The starting design is a 91-residue minibinder that sits against the strands and neighbouring loops of thaumatin-like protein 2 from peach (Prunus persica).

Target sequence: ATMSFKNNCPYTVWPASFGNPQLSTTGFELASQASFQLDTPVPWSGRFWARTRCSTDASGKFVCETADCDSGQLMCNGKTGIPPATLAEFTIAAGGGQDFYDVSLVDGFNLPMSVTPQGGTGTCKMGSCAANVNLVCPSELQKIGSDGSVVACLSACVKFGEPQYCCTPPQETKEKCPPTNYSQIFHEQCPDAYSYAFDDNKGLFTCSGGPNYLITFCP

Starting binder: KLLDDNFRAYLKDLPDGTSYLLVDMGGLYLLFVIEDGVIYAAIYDEDGNVMMAEEEVEDVVDIDEYDPVDPDEVEDIFEEAIPALPRVMRR

Structure prediction before any mutation:
């Protein structure tokens, strides 16, 4: 599938990918109002995110204040983003089969994001978190940037690592892992995104027939 | 309804009560392993080779070990299992 990226943020972002098979492009710079395209193989399973506040430090290492992949360079090369990070997640089928996609806050939030199928058959609705969750982030979940501003919002799973938030054993079933006050904050801001692991209220989207996808930052 | 009538579903029940739901998505397979109400997911390519998995699963799935089922008969199971799919995509 062709993945198109549009940066509607007033700041530069550095999108990144992780998936199977690994993509030839695992990181790139995307200035405000810029666009970029890449192709995935089919089938493909993986995710995209955007790093923010990236720069080259005095030692020549490329580092980011949010969602850095700890590669020291623009390309993530098979490393994943360090939470918190808003994720766009995909399972792309061959042969015109059914794709699955979502916007997920399970690893927290760093910037607003949407995923829009272009073409395809079936429901093919936009998945999104268009709100700036940083504005309502509880103080204990805030990630503070170098300028003192809130640059990202941790999920409770990322912050506390406890089964009730991560839905890990012994709370590994939907019945044992209900929404929490923390996940409700994310859900109220972004009802069309995953707010935690068992958020099955329309966070997962489908589209068939080999559509392409538009990923918009700050939609 | 998440399962389209055009998709094929397959079920394998083990003596210990574990169930395997395999769904042919037209170019890949989704496997859901259901054990004591806990659901784990894996994604397999068109040839049946594992692409991603939450837990240890077989490297190659053999569809002949499964019994075809009407997708409508497993729709409720699939709807309960689908939240595991984003979880495996994050692995």
């Amino acid at each position: 599938a062709t993945m198109s990226f549009k940066n509607n943020c007033p700041y530069t972002v550095w999108p990144a990918s992780f998936g199977n098979p690994q993509l030839s492009t695992t990181g790139f710079e995307l200035a405000s109002q810029a666009s970029f395209q890449l192709d995935t193989p089919v089938p493909w399973s993986g995710r995209f995110w955007a790093r923010t506040r990236c720069s080259t430090d005095a030692s020549g290492k490329f580092v980011c204040e949010t969602a850095d992949c700890d590669s020291g360079q623009l390309m993530c090369n098979g490393k994943t983003g360090i939470p918190p990070a808003t994720l766009a997640e995909f399972t792309i089928a061959a042969g015109g089969g059914q794709d699955f996609y979502d916007v997920s806050l399970v690893d927290g939030f760093n910037l607003p994001m949407s995923v829009t199928p272009q073409g395809g058959t079936g429901t093919c609705k936009m998945g999104s978190c268009a709100a700036n969750v940083n504005l309502v982030c509880p103080s204990e979940l805030q990630k503070i940037g170098s300028d003192g501003s809130v640059v990202a919002c941790l999920s409770a799973c990322v912050k506390f690592g406890e089964p009730q938030y991560c839905c890990t054993p012994p709370q590994e079933t939907k019945e044992k892992c209900p929404p929490t006050n923390y996940s409700q904050i994310f859900h109220e801001q972004c009802p069309d995104a995953y707010s935690y692991a068992f958020d099955d209220n329309k966070g997962l989207f489908t589209c068939s027939g080999g559509p392409n996808y538009l990923i918009t930052f700050c939609p | 309804k998440l399962l389209d009538d055009n998709f094929r579903a397959y079920l394998k029940d083990l003596p210990d009560g574990t169930s395997y739901l395999l769904v042919d998505m037209g170019g890949l397979y989704l496997l859901f392993v259901i054990e004591d109400g806990v659901i784990y997911a894996a994604i397999y390519d068109e040839d049946g080779n594992v692409m991603m998995a939450e837990e240890e699963v077989e490297d190659v799935v053999d569809i002949d070990e499964y019994d075809p089922v009407d997708p409508d008969e497993v729709e409720d199971i699939f709807e309960e299992a689908i939240p595991a799919l984003p979880r495996v995509m994050r692995r």

The binder's helix lays Phe78, Ile82 and Leu85 against target Phe100, and its Arg90 forms a salt bridge with target Glu89. Binder loop residues Phe7 and Met25 meet target Gln98, while a binder strand brings Met51 to target Asn20, Pro43 and Trp44. All structures and outcomes here come from computed predictions of the interface, not from measurements.

Each variant is compared with its parent, the best design up to that point. Mutations are always in the binder, and target residues are marked as such.

Leu28Gln with Val38Glu ranks far lower than the starting design. In the parent, Leu28 rests on target Pro43, Thr91 and Ala93, and Val38 on target Glu172 and Thr173. The variant cannot be placed reliably. Losing two hydrophobic side chains and putting an acid beside target Glu172 may both contribute.

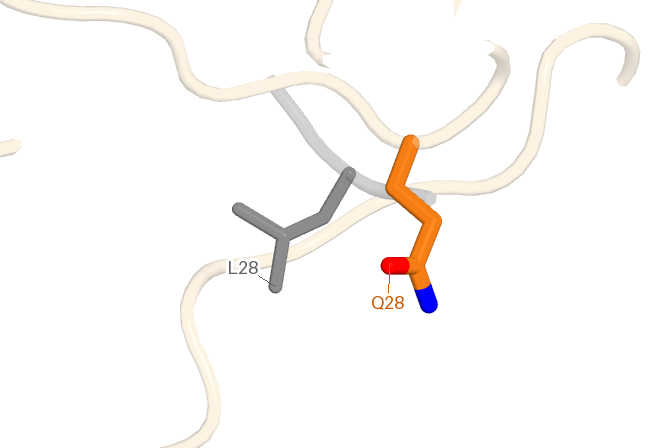
Leu28Gln, with the old binder laid onto the new pose, the old side chain gray and the new one orange; target residues, otherwise blue, are too distant to draw. Here and below, any dashes link polar atoms that lie close in one sampled model; the text goes by what most predictions agree on, which may be fewer bonds.

Combining Gly27Ile, Glu46Met, Met51Gln and Arg90Lys greatly reduces predicted binding. No dependable complex emerges, so the cause is uncertain. Isoleucine could crowd the loop near target Pro43 and Ala94, and lysine may not reproduce arginine's bonds to both target Glu89 and Ser104.

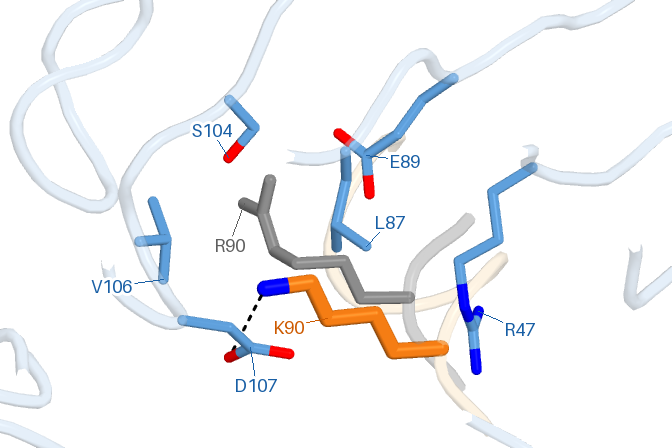
Arg90Lys among target Arg47, Leu87, Glu89, Ser104, Val106 and Asp107.

The variant with Ala53Gly and Pro86Leu ranks higher and becomes the parent. Strand position 53 has no lasting contact with the target, and Leu86 lies against target Tyr194 as proline did. Leucine plausibly suits the helix better because it restores a backbone hydrogen-bond donor. Elsewhere, Leu2 reaches target Leu204, and Asp4 and Gly26 gain hydrogen bonds to target Ser208 and Ala94 respectively, although some packing on target Phe100 is lost.

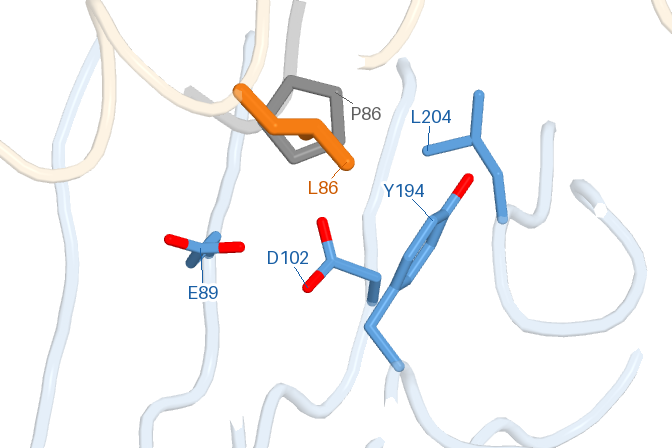
Pro86Leu with target Glu89, Asp102, Tyr194 and Leu204.

With Phe7Val and Glu58Asp, the binder is predicted to bind much more tightly, and both mutations carry forward. Val7 keeps the contact with target Gln98, while position 58 stays off the interface. Asp4 now also packs against target Gln98, and Arg91 gains a backbone hydrogen bond to target Arg47. The smaller valine may let its loop settle closer, though neither mutation is tested alone.

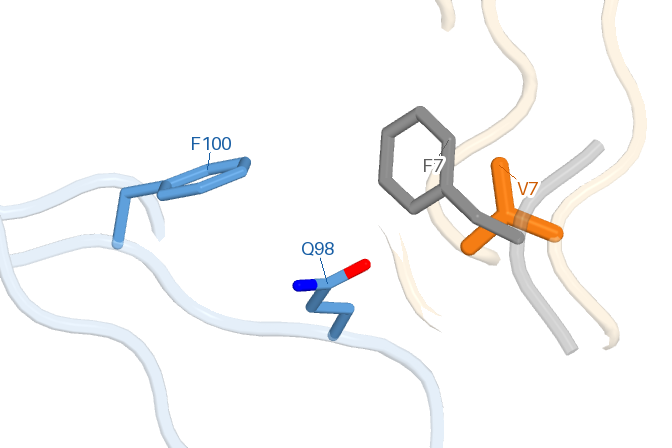
Phe7Val beside target Gln98 and Phe100.

Tyr20Glu with Met89Ile leaves predicted binding essentially unchanged, so the parent stays. Position 20 does not engage the target. In the helix, Ile89 keeps the backbone hydrogen bond to target Arg47 and the packing against target Glu89, while exchanging target Phe90 for Gly46.

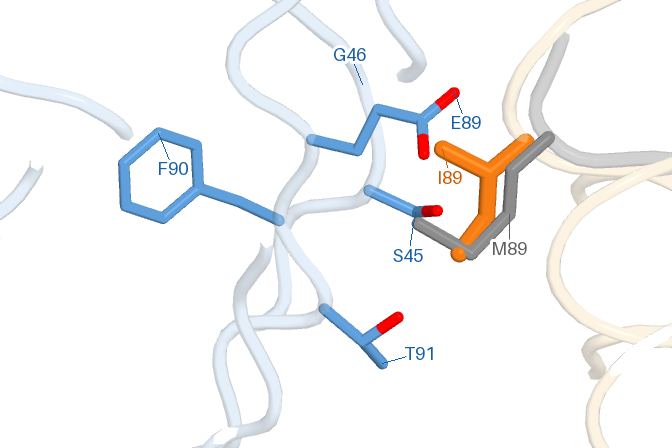
Met89Ile with target Ser45, Gly46, Glu89, Phe90 and Thr91.

Val38Glu plus Met51Leu is expected to give a much weaker binder. Glu38 puts a negative charge near target Glu172, a likely source of repulsion. Leu51 holds on to target Asn20 but loses target Trp44, perhaps because it lacks methionine's reach. Met25 also shifts from target Gln98 to Ala93 and Ala94.

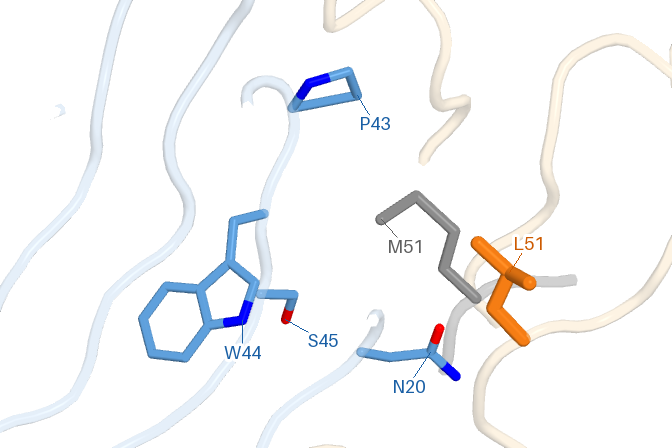
Met51Leu near target Asn20, Pro43, Trp44 and Ser45.

A variant carrying Leu3His and Met51Arg ranks far lower. In the parent, Leu3 only grazes target Gln98 and Phe100, whereas Met51 lies against target Asn20 and Trp44. Both mutations replace hydrophobic side chains with polar ones, but the modelled placement is too uncertain to show which matters more.

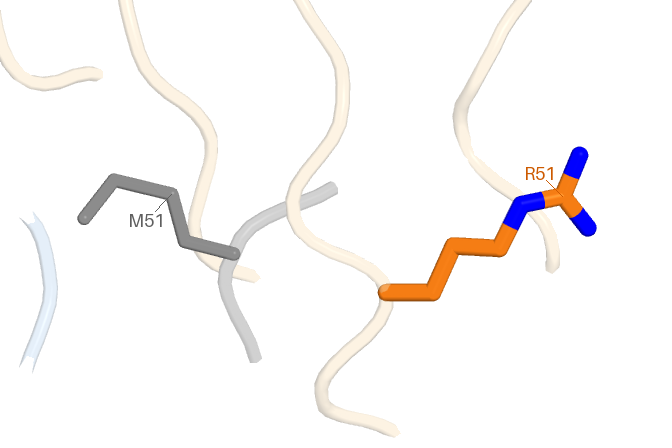
Met51Arg, with the old binder laid onto the new pose and no target residue near enough to draw.

Val7Asn together with Gly27Ile sharply reduces predicted binding. Here too the binder has no reliable position on the target. Asparagine makes the contact with target Gln98 polar, and isoleucine adds bulk near target Pro43 and Ala94. Both variants containing Gly27Ile fare this way, suggesting that the loop needs glycine's small size or flexibility, though each has other mutations.

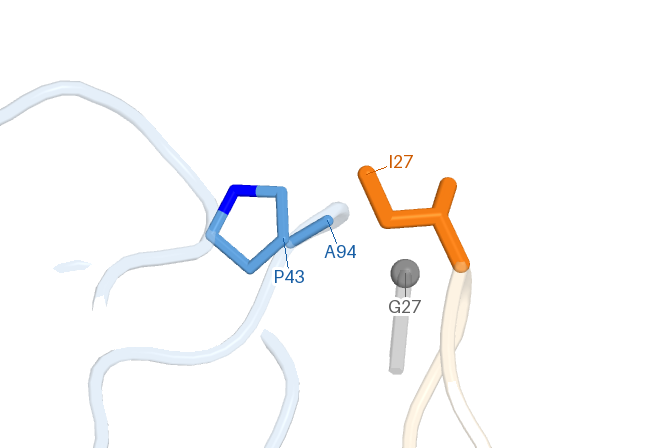
Gly27Ile next to target Pro43 and Ala94.

The Val38Lys and Leu86His variant is predicted to bind far more weakly. Yet Lys38 forms a salt bridge with target Glu172, and His86 hydrogen-bonds to target Asp102 while still touching target Tyr194. These bonds may not repay the cost of removing water from polar groups. Met25 also loses its backbone pairing with target Gln98.

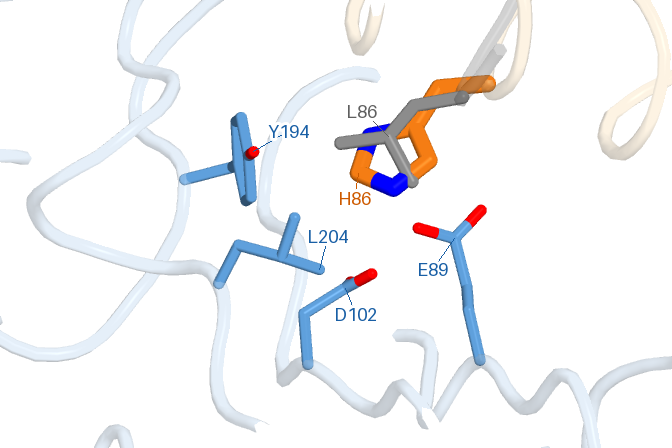
Leu86His with target Glu89, Asp102, Tyr194 and Leu204.

Together, Val7Ser, Leu11Arg, Pro15Asp and Asp64Ser rank far below the parent. Only position 7 touches the target, where serine replaces valine's packing against target Gln98 with a hydrogen bond. Leu2 also leaves target Leu204. As with asparagine, a polar residue at 7 seems a poor substitute, although the other mutations could disturb the binder's own fold.

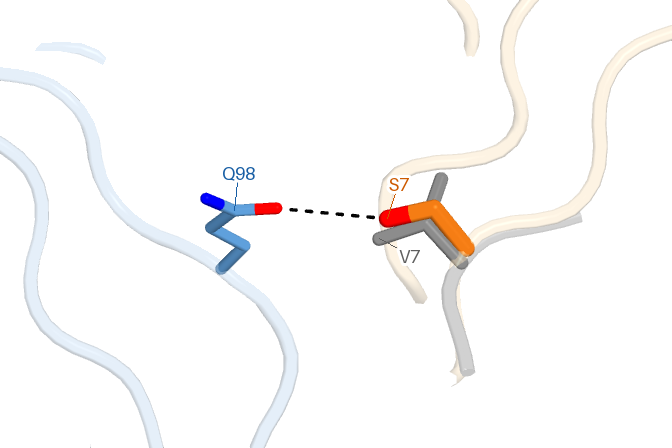
Val7Ser beside target Gln98.

With Met25Arg and Met52Phe, predicted binding is greatly reduced. Arg25 keeps the backbone pairing with target Gln98 and the contact with target Phe100, and adds hydrogen bonds to target Thr91 and the Gln98 backbone. Phe52 adds target Asn20 to its neighbours. However, position 25 stops packing against target Gln98, Asp4 loses its backbone bond to that residue, and Leu28 leaves target Thr91. The larger side chains may gain contacts at their neighbours' expense.

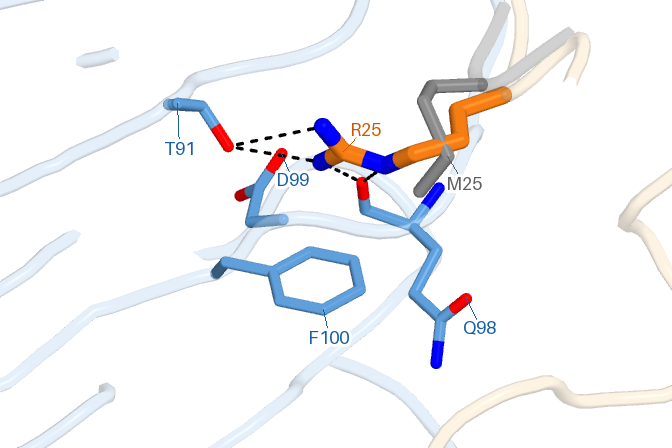
Met25Arg among target Thr91, Gln98, Asp99 and Phe100.

Leu3Thr alone ranks far lower. Leu3 only brushes target Gln98 and Phe100, yet with threonine there is no trustworthy model of the complex. Such light contact does not explain so large an effect; leucine may help organize the binder's N-terminal loop.

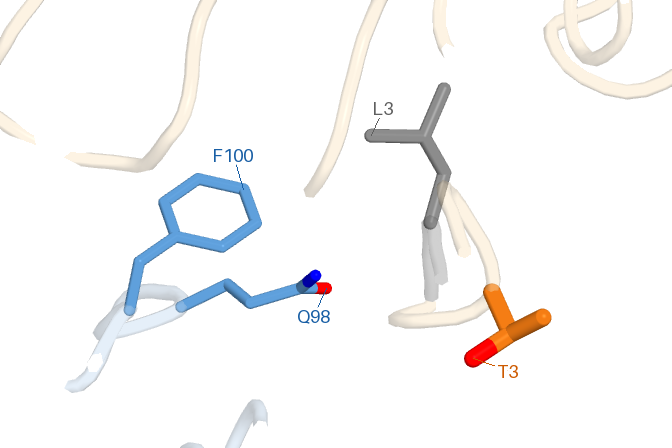
Leu3Thr near target Gln98 and Phe100.

Leu11Val, Pro68Glu, Val88Leu and Met89Ile slightly improve predicted binding, and all four pass into the new parent. Only position 89 contacts the target, again trading target Phe90 for Gly46 while keeping target Glu89 and Arg47. The same exchange brought no net gain alongside Tyr20Glu, so this variant cannot assign it the credit.

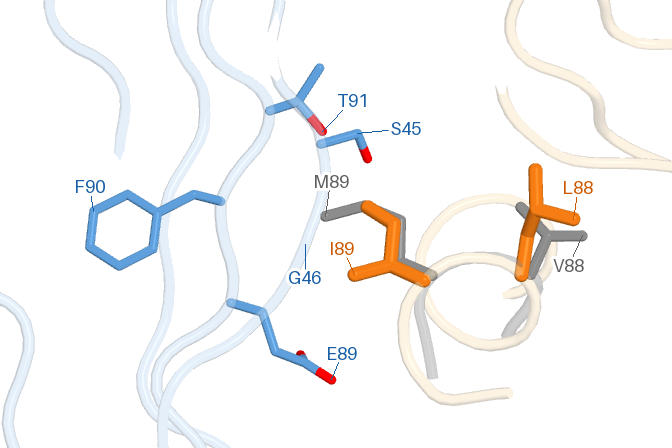
Met89Ile and Val88Leu with target Ser45, Gly46, Glu89, Phe90 and Thr91.

Phe78Ile with Arg90Gln is expected to make a much weaker binder. Phe78 rests against target Phe100, a contact that the smaller isoleucine loses. Gln90 still hydrogen-bonds to target Arg47 and Ser104, but it offers target Glu89 a neutral hydrogen bond in place of a salt bridge. The missing ring, the missing charge or both could be responsible.

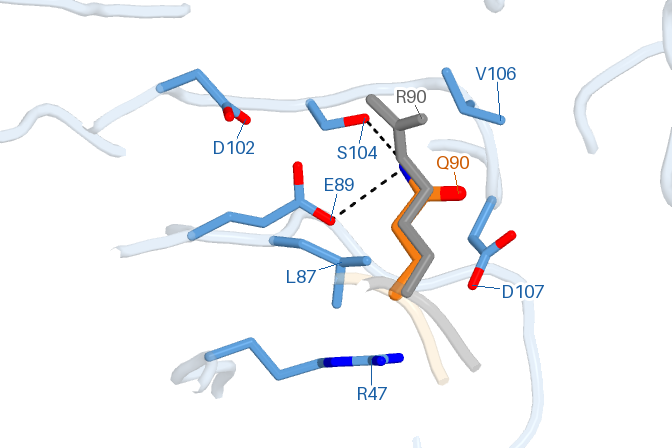
Arg90Gln among target Arg47, Leu87, Glu89, Ser104 and Val106.

On its own, Gly48Leu ranks slightly higher and is kept. Neither residue at this loop position makes lasting contact with the target, so the effect is probably indirect. New packing appears elsewhere, with Leu2 against target Phe100, Leu28 against target Ala93 and Met52 against target Asn20.

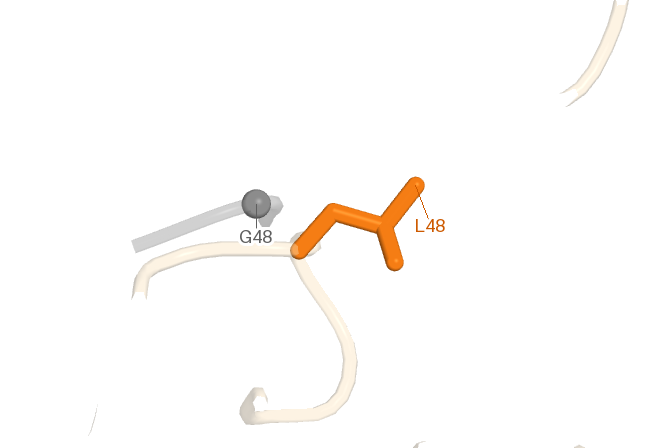
Gly48Leu, with no target residue close enough to draw.

The Glu79His variant is predicted to bind much more weakly. This helix position gives up a backbone hydrogen bond to target Asn201 and bonds to target Asp200 instead. Glu80 comes near the like charge of target Glu175, while Val7, Leu28 and Met52 lose contact with target Gln98, Thr91 and Gly19 respectively. Such scattered losses suggest that the whole binder shifts.

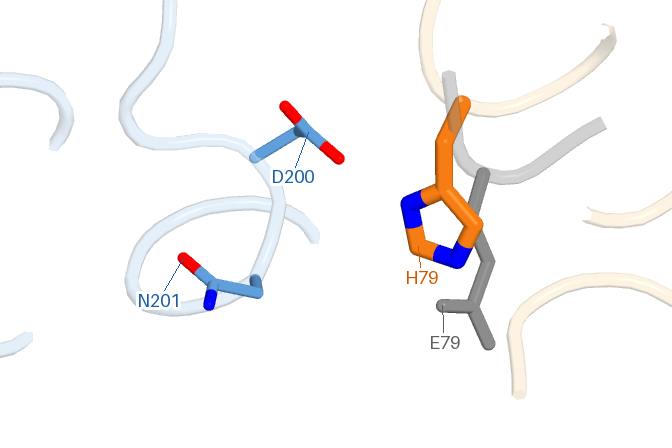
Glu79His beside target Asp200 and Asn201.

Ile89Met, which restores the original residue, ranks lower. Methionine regains target Phe90 but loses target Gly46 and Thr91, and Leu2 and Val7 come away from target Phe100 and Gln98. Because it is the only mutation, it shows that the prediction favors isoleucine in this parent, perhaps because a compact, branched side chain fits these target strands better.

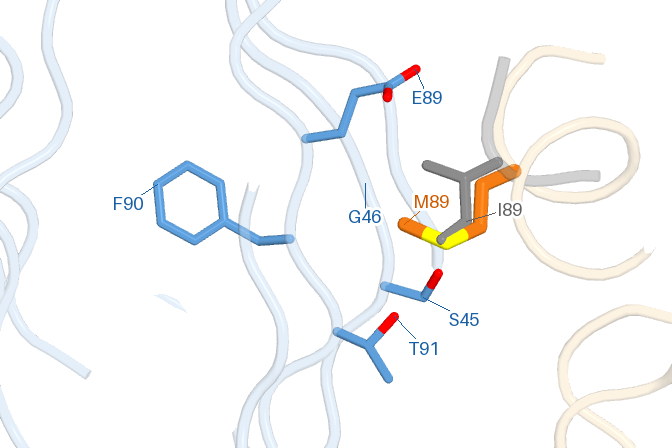
Ile89Met with target Ser45, Gly46, Glu89, Phe90 and Thr91.

The best design overall is the parent that gained Gly48Leu. It ranks far higher than the start, has a confidently predicted interface, and carries Phe7Val, Leu11Val, Gly48Leu, Ala53Gly, Glu58Asp, Pro68Glu, Pro86Leu, Val88Leu and Met89Ile.

Final binder: KLLDDNVRAYVKDLPDGTSYLLVDMGGLYLLFVIEDGVIYAAIYDEDLNVMMGEEEVDDVVDIDEYDEVDPDEVEDIFEEAIPALLRLIRR

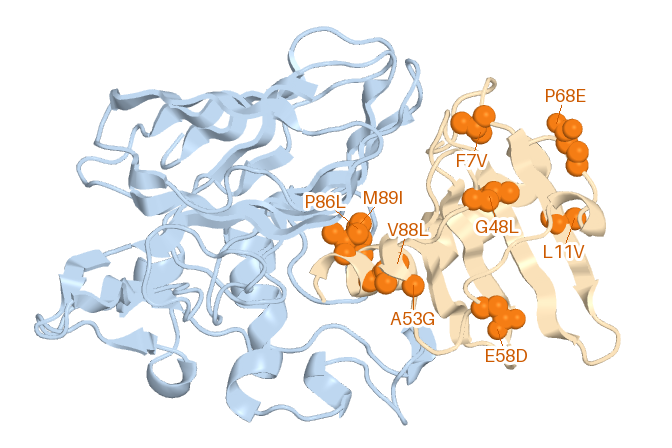
The final complex, with the target pale blue, the binder pale orange and side chains that differ from the start shown as orange spheres.

Against this target, the predictions favor mostly hydrophobic side chains supported by backbone hydrogen bonds. Along the binder's helix, that means aromatic Phe78 on target Phe100, Glu79 by target Asn201, aliphatic Leu86 on target Tyr194, branched Ile89 by target Gly46 and Thr91, and positively charged Arg90 paired with target Glu89. Around target Gln98 and Phe100, they favor nonpolar Leu3, a small Val7 and a flexible Met25, with Gly27 and Leu28 nearby. On the binder's strands, they favor uncharged Val38 by target Glu172 and the long, nonpolar Met51 by target Trp44.

Among these positions, single mutations support the choices at 3, 79 and 89; the rest are inferred from combined changes. The predictions argue against bulk at 27, histidine at 79, replacing Arg90, and polar or charged substitutes for the hydrophobic contacts, even where these add a hydrogen bond or salt bridge.